Mutations in a nanobody modelled against an actinomycete sigma-70 protein

The target was a protein from Actinomycetes annotated as RNA polymerase subunit sigma-70, possibly a single domain of it. The site comprised helices near the N-terminus, central loops and a later helix. The binder was a 113-residue nanobody, and both chains were numbered sequentially, without an antibody numbering scheme.

Target sequence: MNDLDEQRIRNLRTAGWGYKAIAEFCALTRDQIRSYCTTRNLDAAPVMVEHVCQWCANPIQGAARARFCSPACRHKAWRHRQKTEPMREQTCTHCGRCFAIVDKPGQKFCCHACYVRARFGTRGGRP

Starting nanobody: EVQLVESGGGVVQPGGSLRLSCVASRITLGDYPMAWYRQTPGNQRDWLATISIEGRINYADSVKGRFTVSRDNAKNTVYLQMNSLRPEDTALYYCRDIAYSYWGQGTLVTVSS

The predicted pose of the binder on its target:
């Protein structure tokens, strides 16, 4: 259980969530949530707030469609997804070489030189 | 405007397998904790599994070892691989982004001898 898990548990408990629902959100066991909360005397608020940040679980006030409490939490979720996304390979449209795609899924060329040759030059063109 | 569409349900014999899919529009599923639930008529929805934003997965005891959650961010899809299916697994299956009120329409799984 890391610091982010602890933050989420505290925020959700304060938002009135029960152990089962917190466990479901955090992908932890109900026993882990119960143990954490009882050891720290974290009582659920009497009224449940369902609309919480998908990253830190802080209640969201404002726009009904908001999924994060702040741009910072949205950025953290995005950065974490980038770290865990499997490397994908694509074939260069110009030279046919396989290359890795990390953060630009529409990338057609393995390097700038292949892009330039395909767009502006014929064979023999120079950068 | 956010829509979650489950598919892959069907009729299968006990011991068989199915793979369910959950595809989202207008959101990137990898930015959200996603979960699978199921429901039989007249009962509450039962939680089955969650995949966190970090990729940690937890399962309900009733399906642990038989069901596997996975995520393909390139296809914006979460999967539920169901193996060793039993008649009590017959239900309407849903995916959900947990901290939001939306439910998909579900996909029906029937396990019958």
């Amino acid at each position: 259980m890391n610091d982010l898990d602890e933050q989420r548990i505290r925020n959700l408990r304060t938002a009135g969530w029960g152990y089962k629902a917190i466990a479901e959100f955090c992908a932890l066991t109900r026993d882990q949530i119960r143990s954490y909360c009882t050891t720290r005397n974290l009582d659920a608020a009497p009224v449940m707030v369902e609309h919480v940040c998908q990253w830190c679980a802080n209640p969201i006030q404002g726009a009904a469609r908001a999924r994060f409490c702040s741009p910072a939490c949205r950025h953290k979720a995005w950065r974490h997804r980038q770290k865990t996304e499997p490397m994908r390979e694509q074939t260069c449209t110009h030279c046919g070489r396989c290359f890795a795609i990390v953060d630009k899924p529409g990338q057609k060329f393995c390097c700038h030189a292949c892009y330039v040759r395909a767009r502006f030059g014929t064979r023999g063109g120079r950068p | 405007e956010v829509q979650l569409v489950e598919s892959g349900g069907g009729v299968v014999q006990p011991g068989g397998s199915l793979r369910l899919s959950c595809v989202a529009s207008r959101i990137t599923l990898g930015d959200y904790p996603m979960a699978w639930y199921r429901q039989t008529p007249g009962n509450q929805r039962d939680w089955l599994a969650t995949i966190s934003i970090e990729g940690r997965i937890n399962y309900a005891d009733s399906v642990k070892g038989r069901f596997t959650v996975s995520r393909d961010n390139a296809k914006n899809t979460v999967y539920l691989q169901m193996n060793s299916l039993r008649p009590e697994d017959t239900a309407l299956y849903y995916c959900r982004d947990i901290a939001y009120s939306y439910w998909g329409q579900g996909t029906l799984v029937t396990v019958s001898s």

All structures and binding changes came from a model's assessment of each interface, and none was measured. Each design was made from, and compared with, the best one so far, called the reference. Mutated residues always belong to the nanobody.

The first design changed Arg56 to His in CDR2. The arginine formed a salt bridge with target Asp5, hydrogen bonded to the backbone of Cys26 and Ala27, and lay against Leu28. The mutation was predicted to be very harmful, and no reliable pose emerged. Histidine, shorter and mostly uncharged, probably could not span the acid and the backbone as arginine had.

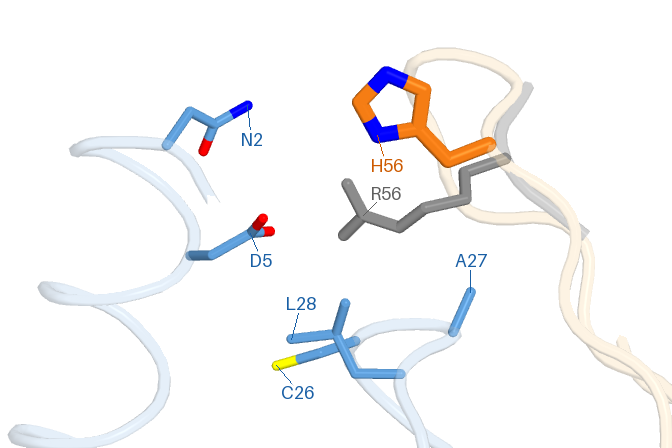
Arg56 to His near target Asp5, Cys26, Ala27 and Leu28, with the old side chain gray, the new one orange and target residues blue. Throughout, dashed lines are the polar contacts of just the one model drawn; the text counts only contacts that most of the models share.

Thr28 to Asp was paired with Glu54 to Ser. Thr28 rested on target Arg81, while Glu54 formed a salt bridge with target Arg8 and touched His80. Together they were predicted to destabilize the complex severely. The binding mode became uncertain, perhaps because serine could not pair with Arg8, although Asp28 may have contributed.

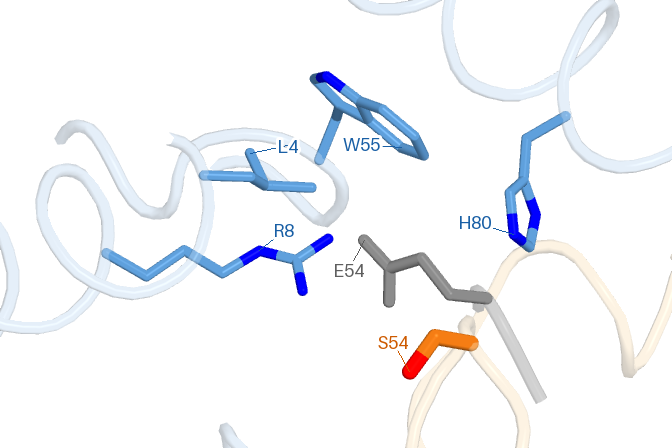
Glu54 to Ser near target Leu4, Arg8, Trp55 and His80.

Glu54 to Asn altered the same partner of Arg8, alongside Ser101 to Asn, where the serine only grazed target Glu50. This design was predicted to be harmful. It too lacked a dependable pose, consistent with a need for negative charge at position 54.

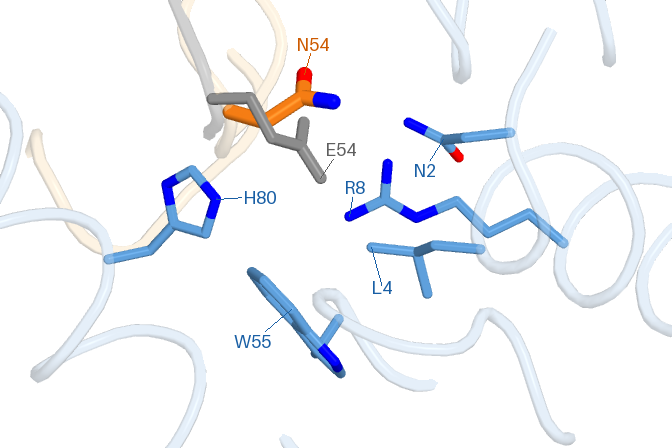
Glu54 to Asn, overlaid on the reference pose, near target Arg8, Trp55 and His80.

In CDR3, Ala99 to Gly removed a methyl group from a residue lying against target Phe25 and Gln54. The mutation was predicted to be helpful and entered the reference. Glycine made only faint contact with target Trp17, Glu50 to Val52 and Gln54, while framework Asn73 gained a hydrogen bond to target Glu85. A smaller, more flexible residue may have let the loop settle better.

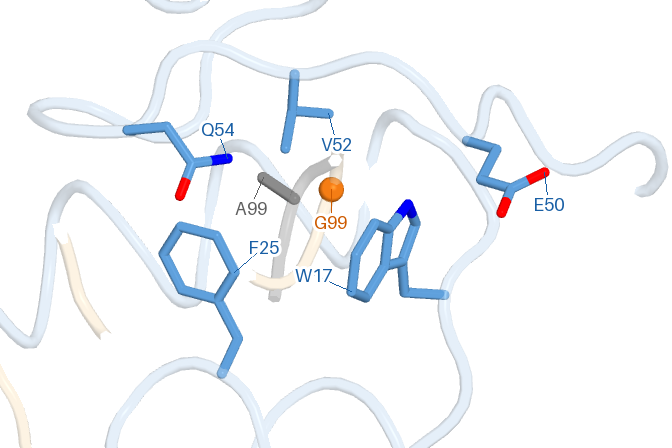
Ala99 to Gly among target Trp17, Phe25, Glu50, Val52 and Gln54.

Pro33 to Val replaced a CDR1 residue that also touched target Phe25 and Gln54. It was predicted to stabilize the complex greatly and was carried forward. Valine kept the Phe25 contact and hydrogen bonded to Gln54 through its backbone, plausibly using the amide hydrogen that proline lacks. Nearby, the nanobody's Asp31 gained a salt bridge to target Arg67 and contact with Phe68.

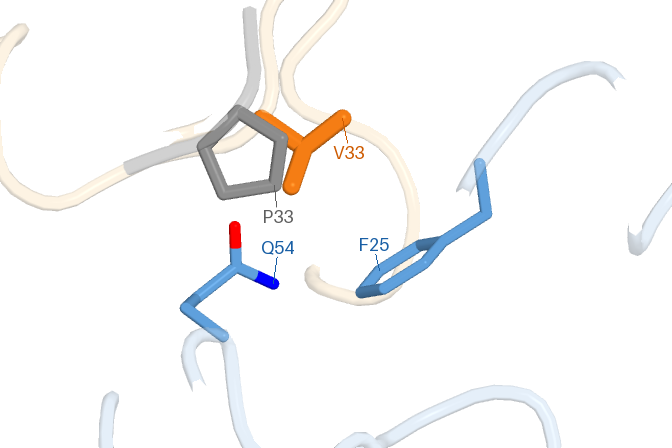
Pro33 to Val beside target Phe25 and Gln54.

The next design combined Asp31 to Asn, Tyr32 to Pro and Glu54 to Asp. On the target, Asp31 paired with Arg67 and Arg81, Tyr32 lay against Gln54 and Arg67, and Glu54 paired with Arg8. The combination was predicted to be strongly harmful. Asp54 preserved the glutamate's contacts, but Asn31 and Pro32 scarcely reached the target, suggesting that the damage lay in CDR1.

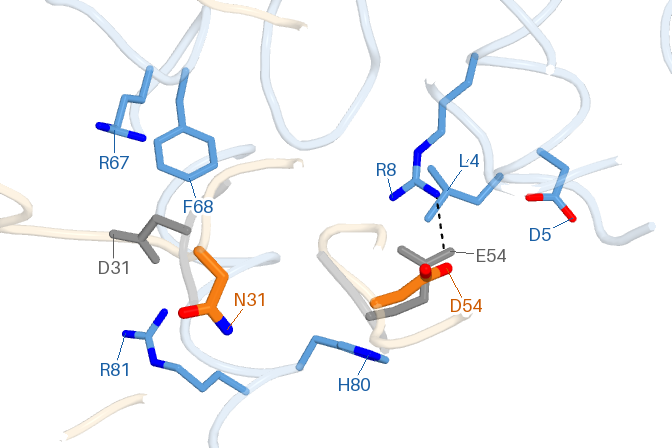
Glu54 to Asp and Asp31 to Asn, with target Arg8, Arg67, Phe68, His80 and Arg81.

Tyr32 to Gln and Glu54 to Asp were then joined by Gly99 to Ile. Tyr32 and Glu54 had the contacts just described, and Gly99 by now shared a backbone hydrogen bond with target Val52. Marked destabilization of the complex was predicted. Gln32 hydrogen bonded to target Gln54 and Arg67, and Asp54 still paired with Arg8. Ile99 touched target Trp17, Phe25, Val52 and Gln54 but lost the backbone bond, and Asp31 lost its bridge to target Arg67. Added bulk may have displaced the loops, though no mutation was isolated.

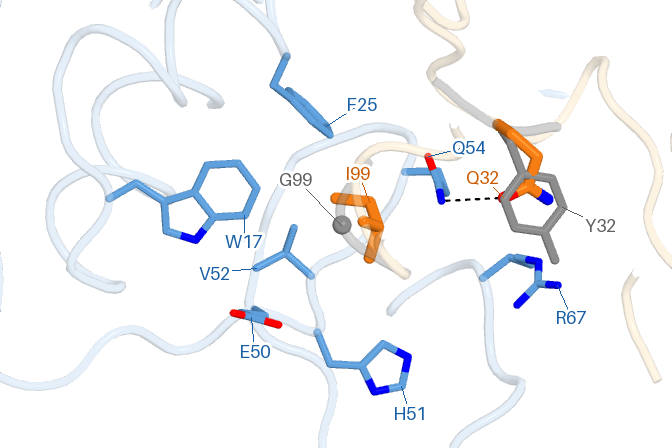
Gly99 to Ile and Tyr32 to Gln, with target Trp17, Phe25, Val52, Gln54 and Arg67.

Asp31 to Thr removed the acid between target Arg67 and Arg81, while Ile53 to Met changed a residue touching target Gln54, Trp55 and Phe68. The pair was predicted to be very harmful. Thr31 lay against target Ala77 and Arg81, and Met53 traded Phe68 for Ala77. Loss of the charge pairing at position 31 was a plausible cause.

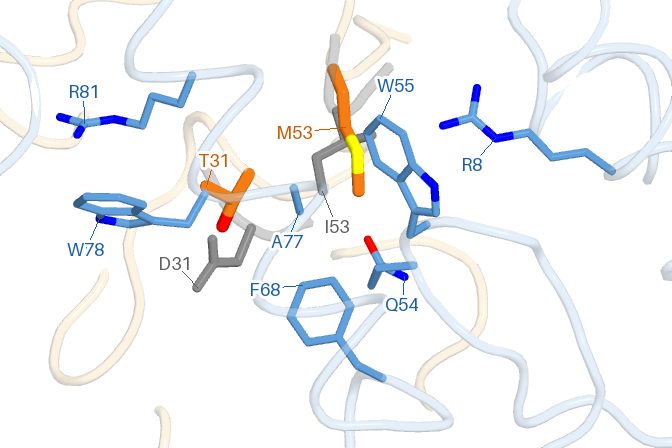
Ile53 to Met and Asp31 to Thr, with target Gln54, Trp55, Phe68, Ala77 and Arg81.

Asn58 to Trp replaced an amide that touched target Ala27 and hydrogen bonded to the Leu28 backbone. This mutation was predicted to destabilize the complex substantially. Tryptophan contacted Ala27 and Thr29, but the bond disappeared and the nanobody shifted. The spot apparently suited a compact polar group better than a large ring.

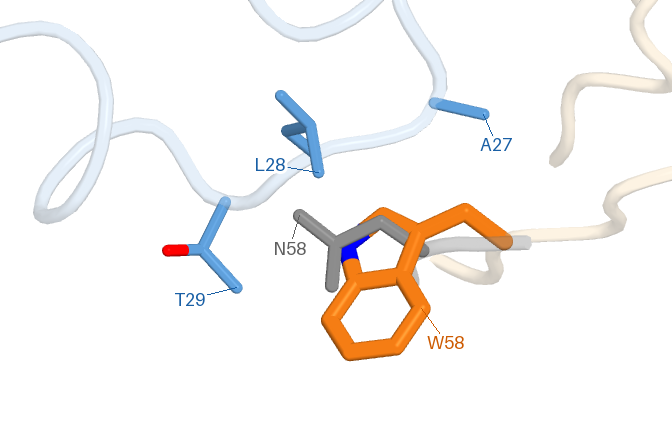
Asn58 to Trp beside target Ala27, Leu28 and Thr29.

Another design carried Tyr32 to Phe, Gly99 to Ser and Tyr100 to Gly. Tyr32 touched target Gln54 and Arg67, Gly99 bonded to target Val52, and Tyr100 lay against target His51 and Arg65, hydrogen bonding to the latter. The set was predicted to be harmful. Phe32 retained the ring's contacts, whereas Ser99 lost the backbone bond and Gly100 made no lasting contact, so the CDR3 changes were the likelier cause.

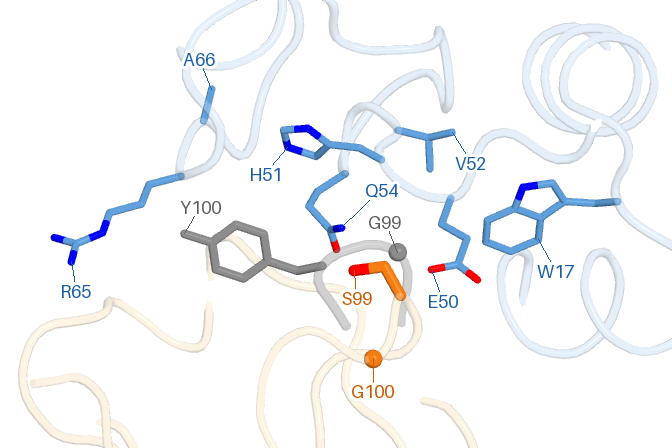
Gly99 to Ser and Tyr100 to Gly, with target His51, Val52, Gln54 and Arg65.

Thr50 to His, Arg56 to Asn and Tyr100 to Arg came next. Thr50 hydrogen bonded to the backbone of target Glu24 and touched Ala27, Arg56 paired with target Asp5, and Tyr100 met target His51 and Arg65. These mutations were predicted to destabilize the complex severely, leaving no trustworthy pose. Losing Arg56 might have sufficed, given the earlier histidine result.

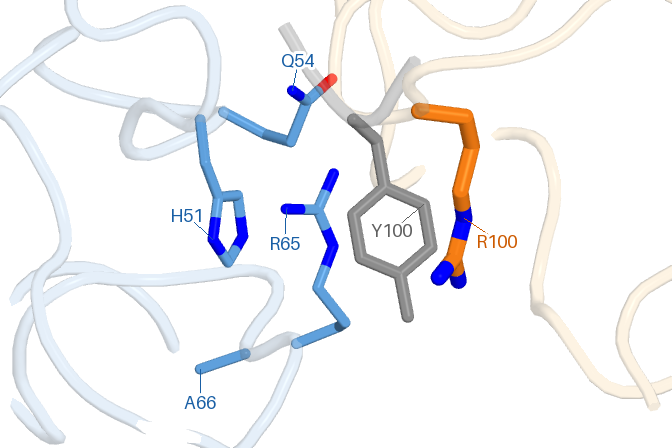
Tyr100 to Arg, overlaid on the reference pose, near target His51, Gln54 and Arg65.

Thr50 to Leu, made alone, removed the hydroxyl from the residue bonded to the target Glu24 backbone. The prediction was again of a very harmful change, and the nanobody could not be placed reliably. Position 50 probably needed both small size and a hydrogen-bonding group.

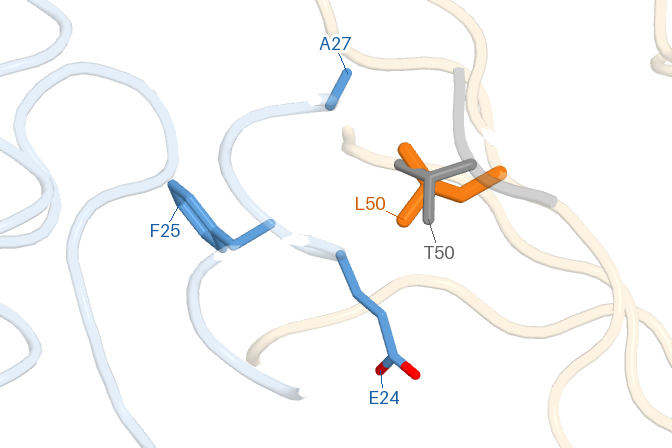
Thr50 to Leu near target Glu24, Phe25 and Ala27.

Ser52 to Ile, Asp97 to Ser and Tyr100 to Leu were introduced together. Ser52 only brushed target Ala27, Asp97 no longer had a consistent partner, and Tyr100 contacted target His51 and Arg65. The design was predicted to stabilize the complex and became the reference. In a shifted pose, Ile52 lay against target Cys26, Ser97 grazed Gln54, and Leu100 touched His51 and Gln54. New nonpolar contact and removal of an unpaired charge may both have helped.

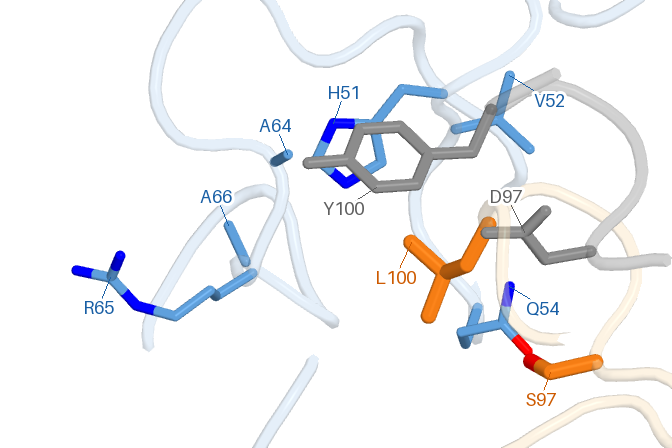
Tyr100 to Leu and Asp97 to Ser, with target His51, Val52, Gln54 and Arg65.

Tyr32 to Trp enlarged the ring against target Gln54 and Arg67. It came with Ile98 to Leu, whose isoleucine touched target Trp17, Glu24 and Phe25 and bonded to Gln54 through its backbone. The pair was predicted to be helpful, and both were kept. Trp32 had the same partners, and Leu98 retained Phe25 and the backbone bond. Arg96 gained a salt bridge to target Glu50, and Leu100 moved from target Gln54 to Arg65. The broader ring may have covered Arg67 better.

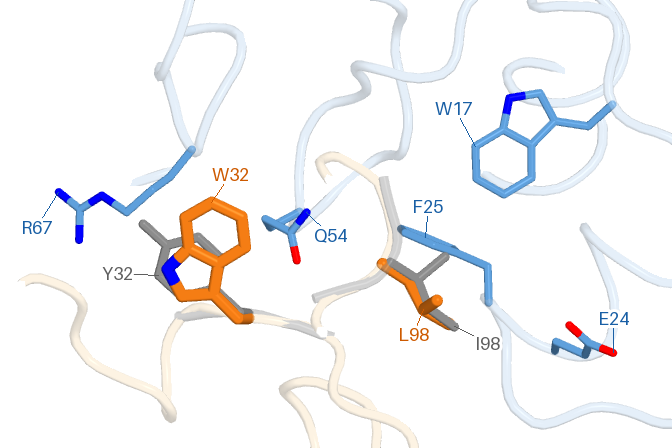
Ile98 to Leu and Tyr32 to Trp, with target Trp17, Glu24, Phe25, Gln54 and Arg67.

Gly30 to Asn and Asp31 to Gly altered a glycine that grazed target Arg81 and the acid that paired with Arg67 and Arg81. They were predicted to destabilize the complex. Asn30 reached Arg81, but Gly31 made only faint contacts. As in the other designs lacking Asp31, the lost salt bridges offered a likely explanation.

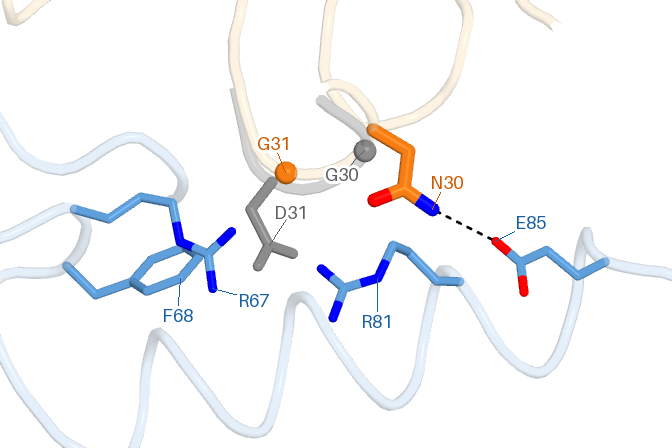
Asp31 to Gly and Gly30 to Asn, with target Arg67, Phe68, Arg81 and Glu85.

Gly30 to Val was combined with Arg96 to Lys and Leu98 to Ile. The original residues respectively skimmed target Arg81, paired with Glu50 and touched Phe25. The design was predicted to be harmless but no better, so the reference stood. Val30 contacted Arg81, Ile98 regained Trp17 and Glu24, and Lys96 had no persistent partner. Unless gains offset losses, neither leucine at 98 nor the bridge from position 96 was essential.

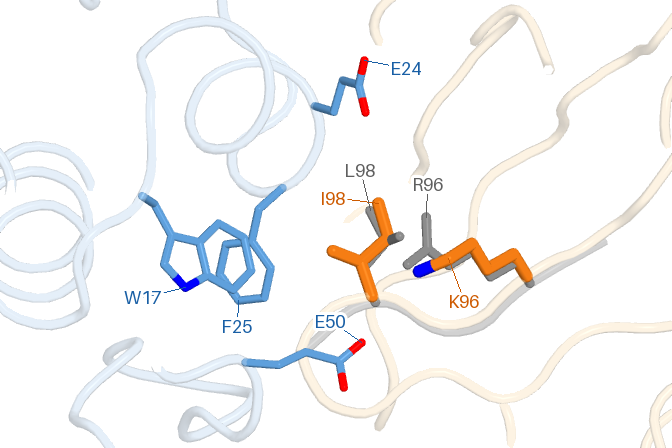
Leu98 to Ile and Arg96 to Lys, with target Trp17, Glu24, Phe25 and Glu50.

Ser101 to Arg replaced a serine that now hydrogen bonded to target Glu50. The mutation was predicted to be harmful. Arg101 formed a salt bridge with Glu50, but Arg96 lost its own, and Trp32 and Leu100 lost contact with target Gln54 and His51, respectively. The new arginine seemingly displaced an existing partner and disturbed nearby packing.

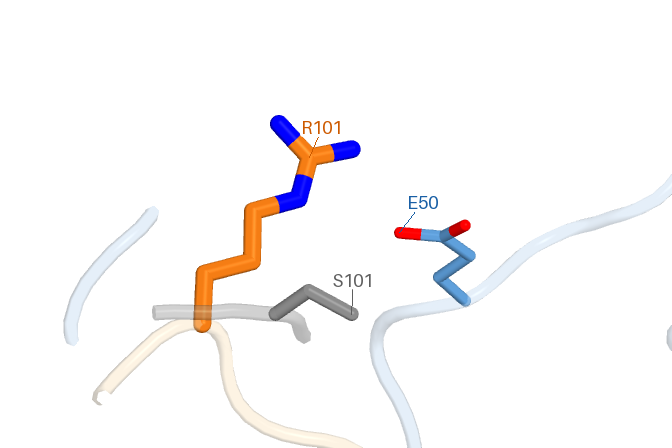
Ser101 to Arg beside target Glu50.

Arg96 to Asn shortened and neutralized the residue paired with target Glu50. It was predicted to destabilize the complex greatly. Asn96 had no stable target contact, and hydrogen bonds from Tyr37 to target Glu24 and from Gly99 to target Val52 were lost. Since lysine had been tolerated without the salt bridge, a long, positive side chain may have mattered mainly by supporting the shape of CDR3.

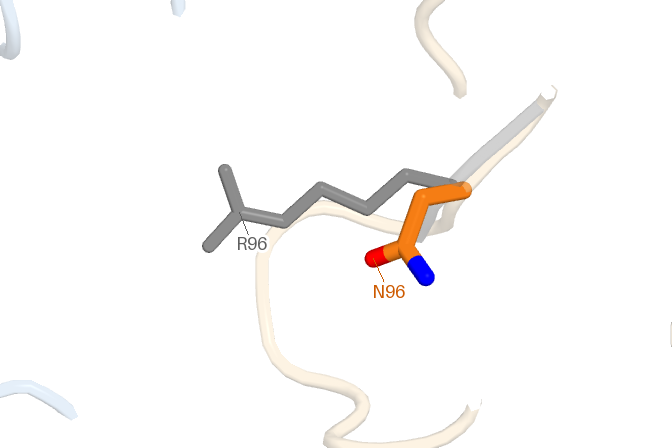
Arg96 to Asn, with the reference nanobody overlaid on the new pose and no target residue close enough to draw.

The best design overall was the reference established by Tyr32 to Trp and Ile98 to Leu, which also carried Val33, Ile52, Ser97, Gly99 and Leu100. Its interface was modelled with confidence, and its complex was predicted to be much more stable than the starting one.

Final nanobody: EVQLVESGGGVVQPGGSLRLSCVASRITLGDWVMAWYRQTPGNQRDWLATIIIEGRINYADSVKGRFTVSRDNAKNTVYLQMNSLRPEDTALYYCRSLGLSYWGQGTLVTVSS

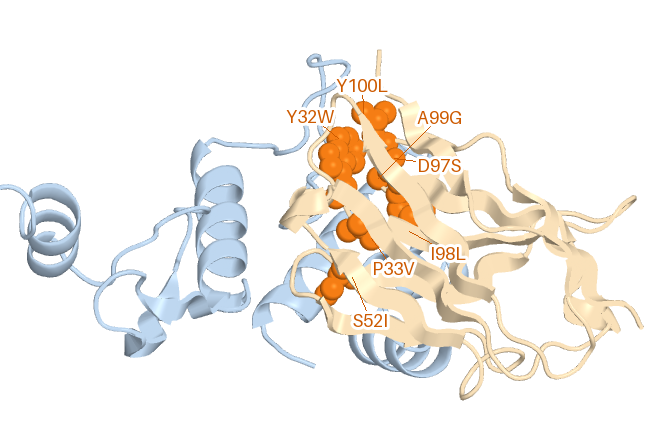
The final complex, with the target pale blue, the nanobody pale orange and side chains that differ from the start as orange spheres.

The predictions favored polar anchors in CDR2: Arg56 for target Asp5 and the Cys26 and Ala27 backbone, and compact hydrogen bonders at 50 and 58 for the Glu24 and Leu28 backbone. They also favored valine over proline at 33, against target Phe25 and Gln54, glycine at 99 beside target Val52, a long basic residue at 96, and serine over arginine at 101. Support from combined mutations alone pointed to acids at 31, facing target Arg67 and Arg81, and at 54, facing target Arg8, along with an aromatic ring at 32 and aliphatic side chains at 52, 98 and 100. The changes to avoid were bulk at 50, 58 or 99, loss of charge at 31, 54, 56 or 96, and an additional arginine competing for target Glu50.